A minibinder for a bacterial pseudouridine synthase

The surface this binder covers on bacterial pseudouridine synthase, an RNA-modifying enzyme, consists mostly of loops, with a short stretch of helix. Arginines and lysines are plentiful, interspersed with histidines, leucines, aromatic rings and a few acids.

The target sequence: MARYILFHKPYGVLTQFTDPEGRPTLGDYIDLPGVYAAGRLDKDSEGLLLLTDDGQVLHRVTHPRWKLPKTYLVQVEGVPDEAALQKLREGVMVKGKRTAPAAVERLPSPPDLPPRKVRQYHPTPWLRITLREGRKRQVRRMTAAVGHPTLRLVRVAIGPLQLGDLPPGAWRELTEAERKALFRALGLPPDRRSPVKKAGLRRPRRQGRRKPRK

The starting binder, a helical design of 65 residues: DLREEAIEMLQELLEKYDDEEFREYIQYKIQILKKIKDLSDEELREWREDILEYVEEFEEEMEEQ

The predicted pose of the binder on its target:
């Protein structure tokens, strides 16, 4: 039976289950065997991770072919003007390849997130950015390219899945509705049965002891 | 076949770099490939492409040091 877990990754936690140097990992928070992160967050990033043992979901959540949107709240250094926001929306050059179009808006006030201290030599407004691709450190590279380095990055949505009020370091199972919505977003049948079904000891289905095979 | 080729590529990458986070990512991908039985050839190619993009980004970070 496949598992589907939402986790709120805290700042400074590695997206892995073990670390030879004893740095904080997912294993310090999640005591479930056999699940893997569907996508990764940088050590210095926070927020929503999906974990599962379902291989199709693991693949499709992270690959841009399925265009699963991922939404971030981003605290940046300095106040971007409208020209900077528009560059982010249209795409910026990162490693010789322009980023795909993105939804970008400046938040009118700081989001209701657990506090974390960042440097405040300048105003540090927040942006909401939605991407349909997931290149490594992409949001940070995008905001830096328009002159507004990222100070704090929190993923708050993966497709239909929302971080909500899940506290940092906490995790929970998807609801049935969330699982169906996720499958629909990934182009999988919403009523798709888990690809791995594990039953306990199965009881015999035969009635009585007289059951010759034909 | 593509599955075995992908695993071989990942094992070579493990030997190329000592970075613990990189190694954990690569080991994770190997474990996934060994456990997932129903990936099509197209899905395997897409997995490979996703991994290579990660490797490219990691290699750029190493050059910045």

The binder meets this surface with its second and third helices and the loop between them. Every structure here is modelled, and every effect on binding comes from calculation rather than experiment. Each variant is built on and compared with the incumbent, the best design so far.

1. What happens if the binder's second helix takes two mutations, glutamate 20 to aspartate and lysine 29 to tryptophan? The pair is computed to be favorable, and the variant becomes the incumbent. Glu20 only grazed the target's Arg23, whereas Asp20 forms a salt bridge with it, despite lying near the target's Glu21. Lys29 had no lasting partner, but the broad ring of Trp29 rests on the target's Thr62. Either mutation could account for the gain.

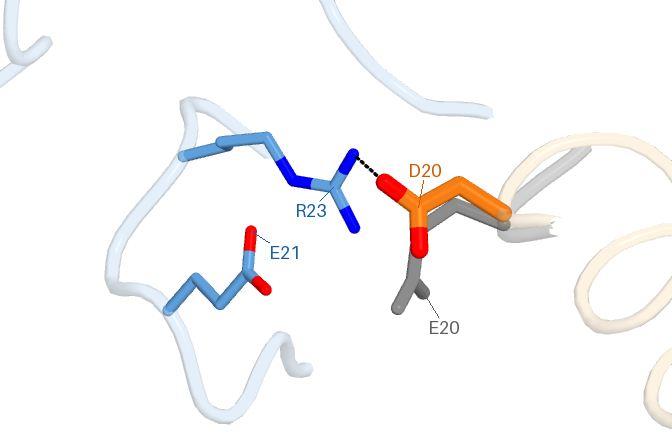
Glutamate 20 to aspartate beside target Glu21 and Arg23, overlaid with the old side chain gray, the new one orange and target residues blue. Here and below, any dashes link polar atoms that lie close in one sampled model; the text follows the consensus of the predictions, so the two can differ.

2. How does glutamate 43 to methionine fare in the binder's third helix? It is computed to be neutral, so the incumbent stays. Hydrogen bonds to the target's His59 and His63 give way to packing against His59. The binder also shifts and picks up salt bridges elsewhere, so gains and losses may cancel.

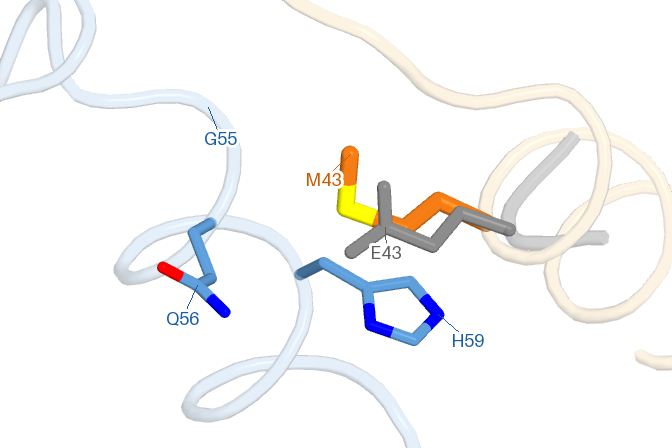
Glutamate 43 to methionine, overlaid near target Gly55, Gln56 and His59.

3. What about changing the binder's tyrosine 54 to glutamate? This is computed to be unfavorable and is dropped. The ring lay against the target's Lys136, while glutamate finds no stable partner. An opposite charge does not guarantee a salt bridge, and here the lysine seems better served by an aromatic surface.

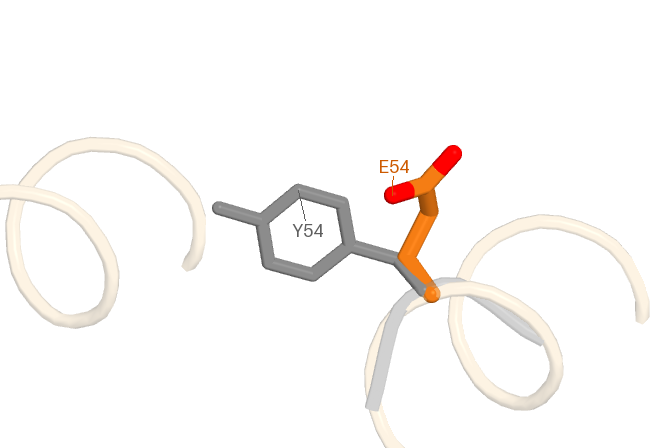
Tyrosine 54 to glutamate, with no target residue near enough to draw.

4. Suppose the binder changes tyrosine 25 to aspartate, aspartate 50 to arginine and glutamate 57 to tyrosine: what follows? The combination is computed to be unfavorable, and the incumbent stands. Asp25 trades packing on the target's Arg40 for salt bridges to Arg40 and Lys136. Position 50 leaves the target's Pro64 for His63 and the backbone of Thr62. Tyr57 gains packing and a hydrogen bond but surrenders salt bridges to the target's Arg135 and Arg141. The losses may outweigh the new contacts, though no single mutation can be blamed.

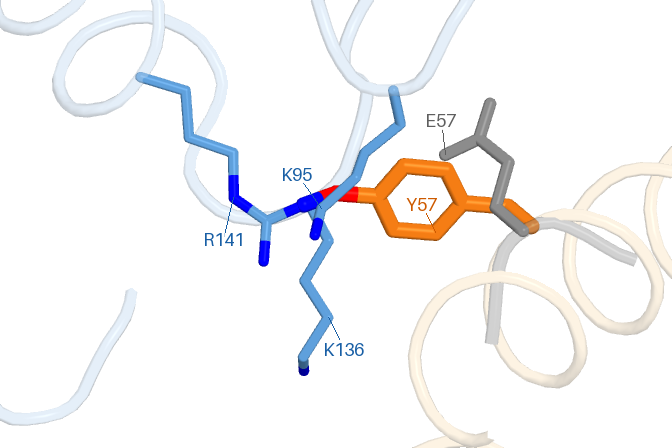
Glutamate 57 to tyrosine, overlaid among target Lys95, Lys136 and Arg141.

5. What comes of mutating the binder's glutamate 21 to isoleucine? The result is computed to be strongly unfavorable and is discarded. That is surprising, since Glu21 sat near a like charge, the target's Asp42, and isoleucine packs against the target's Lys136. Perhaps attraction to the surrounding basic residues matters more than one local repulsion.

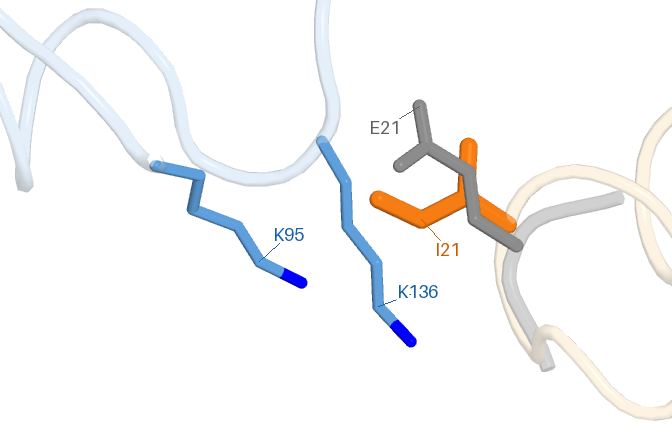
Glutamate 21 to isoleucine, overlaid near target Lys95 and Lys136.

6. And if the binder combines glutamate 21 to glutamine, aspartate 50 to glycine and glutamate 57 to serine? Computed to be strongly unfavorable, this variant is set aside. It cannot be placed reliably on the target, so its contacts are unknown. It removes three acids, including the partner of the target's Arg135 and Arg141, and glycine may loosen the helix, but these effects cannot be separated.

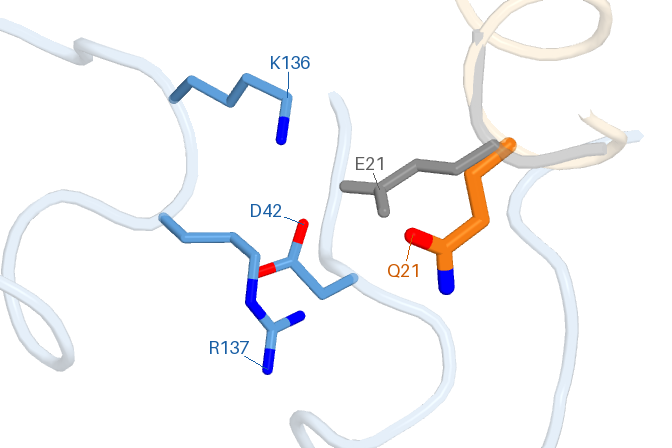
Glutamate 21 to glutamine, laid onto the earlier pose beside target Asp42, Lys136 and Arg137.

7. How does the binder respond to glutamate 24 to valine? The mutation is computed to be highly unfavorable and is not kept. Glu24 lay against the target's Leu14, and with valine no trustworthy arrangement emerges. That contact hardly explains so large an effect, although lost charge and valine's poor fit in helices might contribute.

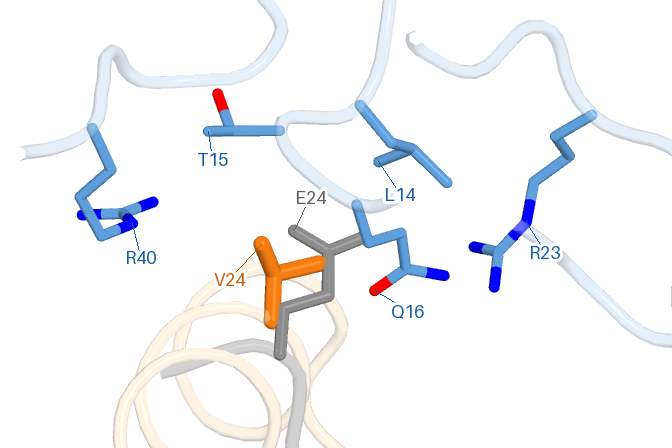
Glutamate 24 to valine, with target Leu14, Gln16, Arg23 and Arg40.

8. What do glutamate 21 to glutamine, glutamate 46 to aspartate and glutamate 53 to asparagine do to the binder? Together they are computed to be strongly unfavorable, leaving the incumbent in place. Gln21 only brushes the target's Arg137. The shorter Asp46 still touches the target's His63 but loses the salt bridge to Arg65, and Asn53 loses the one to the target's Lys97. The binder shifts as well, plausibly because even conservative mutations can remove needed charge or reach.

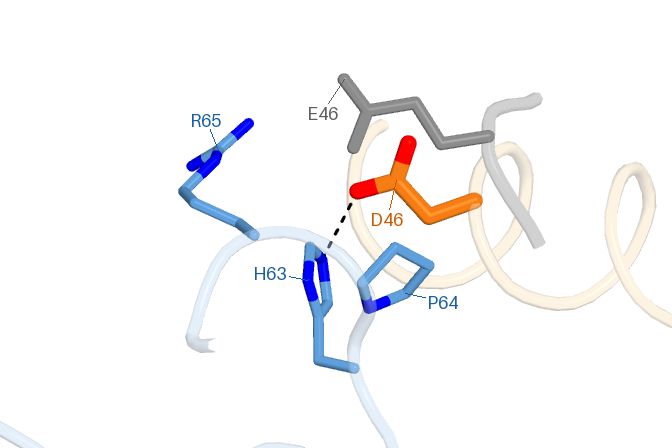
Glutamate 46 to aspartate, with target His63, Pro64 and Arg65.

9. In the binder's loop, what is the effect of isoleucine 36 to histidine? It is computed to be very unfavorable and goes no further. Isoleucine nestled against the target's Leu58 and His59, while the variant has no dependable placement. A flat, polar ring probably substitutes poorly for a branched hydrocarbon here.

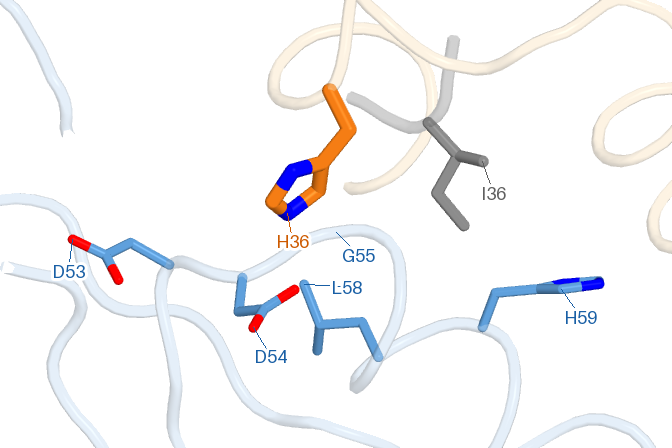
Isoleucine 36 to histidine, with target Asp53, Gly55, Leu58 and His59.

10. Where does changing the binder's aspartate 50 to methionine lead? It is computed to be favorable, giving a new incumbent. Aspartate touched the target's Pro64, and methionine covers both Pro64 and His63, suggesting that a flexible, nonpolar chain suits these rings. Elsewhere, the binder's Glu21 reaches the target's Arg137, and its Glu24 pairs with the target's Arg23.

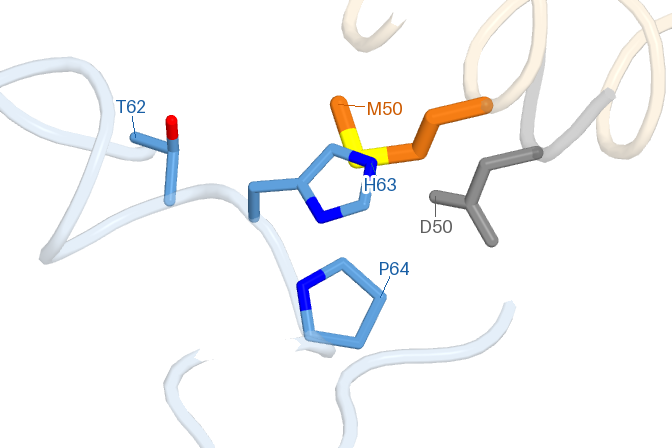
Aspartate 50 to methionine, with target Thr62, His63 and Pro64.

11. Near the binder's end, what does glutamate 64 to aspartate do? The shortening is computed to be unfavorable, so Glu64 stays. Glutamate formed a salt bridge with the target's Lys95, which aspartate scarcely reaches. With the charge unchanged, length is the likely cause.

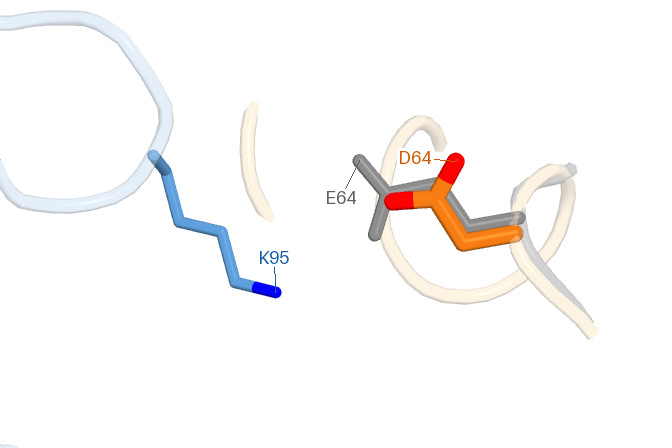
Glutamate 64 to aspartate, with target Lys95.

12. What if glutamate 43 to methionine is tried on the present incumbent? This time it is computed to be favorable and is carried forward. Both side chains lie against the target's His59, and a backbone hydrogen bond is lost, so the contacts do not explain the gain. A mutation's value can evidently depend on the rest of the binder, which now includes Met50.

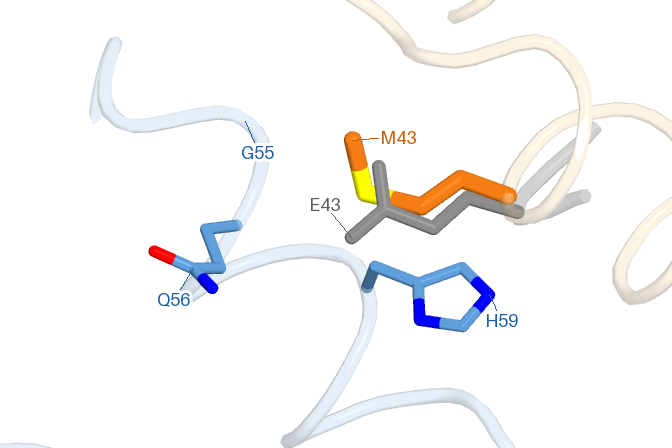
Glutamate 43 to methionine, with target Gly55, Gln56 and His59.

13. How about the binder's glutamine 31 to glutamate? It is computed to make little difference, and the incumbent holds. Glutamine only skimmed the target's Phe17, whereas glutamate packs against Gln16 and Phe17 and accepts a hydrogen bond from the latter's backbone. The cost of stripping water from a charge may offset these additions.

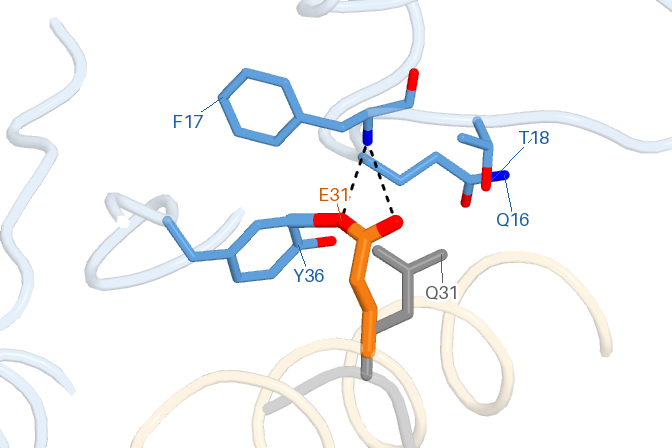
Glutamine 31 to glutamate, with target Gln16, Phe17, Thr18 and Tyr36.

14. What happens when the binder takes glutamine 31 to glutamate along with methionine 43 to glutamate and tryptophan 47 to isoleucine? The trio is computed to be favorable and becomes the incumbent. Glu31 again bonds to the target's Phe17 backbone and now also touches Tyr36. Glu43 and Ile47 both lie against the target's His59. Trp47's contacts with the target's Leu58 and Thr62 disappear, while the binder's Trp29 reaches Leu58. The smaller isoleucine may make room for it, but that mutation is never tested alone.

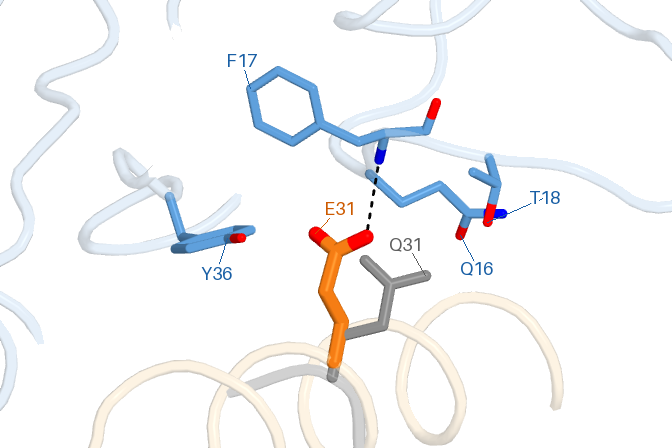
Glutamine 31 to glutamate, among target Gln16, Phe17, Thr18 and Tyr36.

15. What results from glutamate 24 to aspartate, glutamate 43 to methionine and phenylalanine 58 to histidine in the binder? The set is computed to be about neutral and is not adopted. Asp24 preserves the contacts with the target's Leu14 and Arg23, Met43 adds packing on the target's Gln56, and His58 hydrogen-bonds to the target's Lys136, which phenylalanine hardly met. Extra contacts again bring no clear predicted benefit.

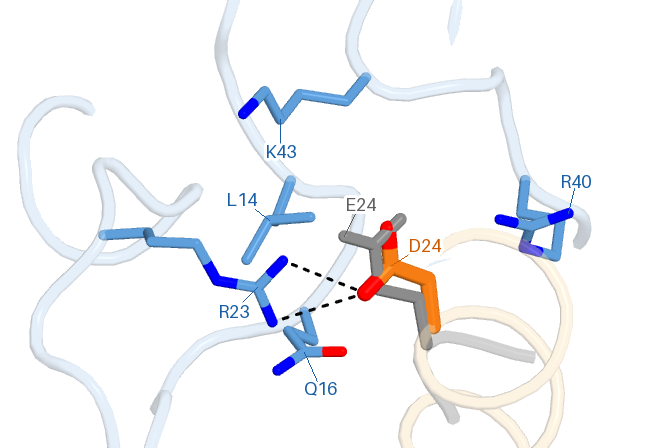
Glutamate 24 to aspartate, with target Leu14, Gln16, Arg23 and Arg40.

The best design overall is variant 14: DLREEAIEMLQELLEKYDDDEFREYIQYWIEILKKIKDLSDEELREIREMILEYVEEFEEEMEEQ

It differs from the start by Asp20, Trp29, Glu31, Ile47 and Met50. Its binding is computed to be far more favorable, and its interface is modelled with confidence.

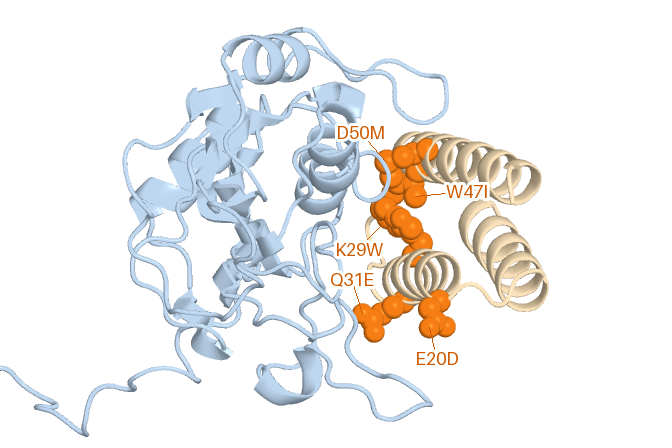
The final complex, with the target pale blue, the binder pale orange and side chains that differ from the start as orange spheres.

What, then, does this target want from a binder? The predictions favor acids that reach its basic residues. The binder's Glu21 pairs with target Lys136 and Arg137, and in the same way Glu24 pairs with Arg23, Glu46 with Arg65, Glu57 with Arg135 and Arg141, Glu61 with Lys136 and Arg141, and Glu64 with Lys95.

They also favor nonpolar side chains, the binder's Trp29, Ile32, Ile36, Ile47 and Met50, over the target's stretch from Leu58 to Pro64. Aromatic rings complete the interface: the binder's Tyr25 and Tyr28 lie on target Arg40, with Tyr28 also bonding to the nearby backbone, and its Tyr54 lies on target Lys136. Binder position 43 accepts glutamate or methionine, depending on context. The predictions argue against removing the binder's charge at 21 or 24, shortening Glu64, placing histidine at 36, or exchanging the ring at 54 for an acid.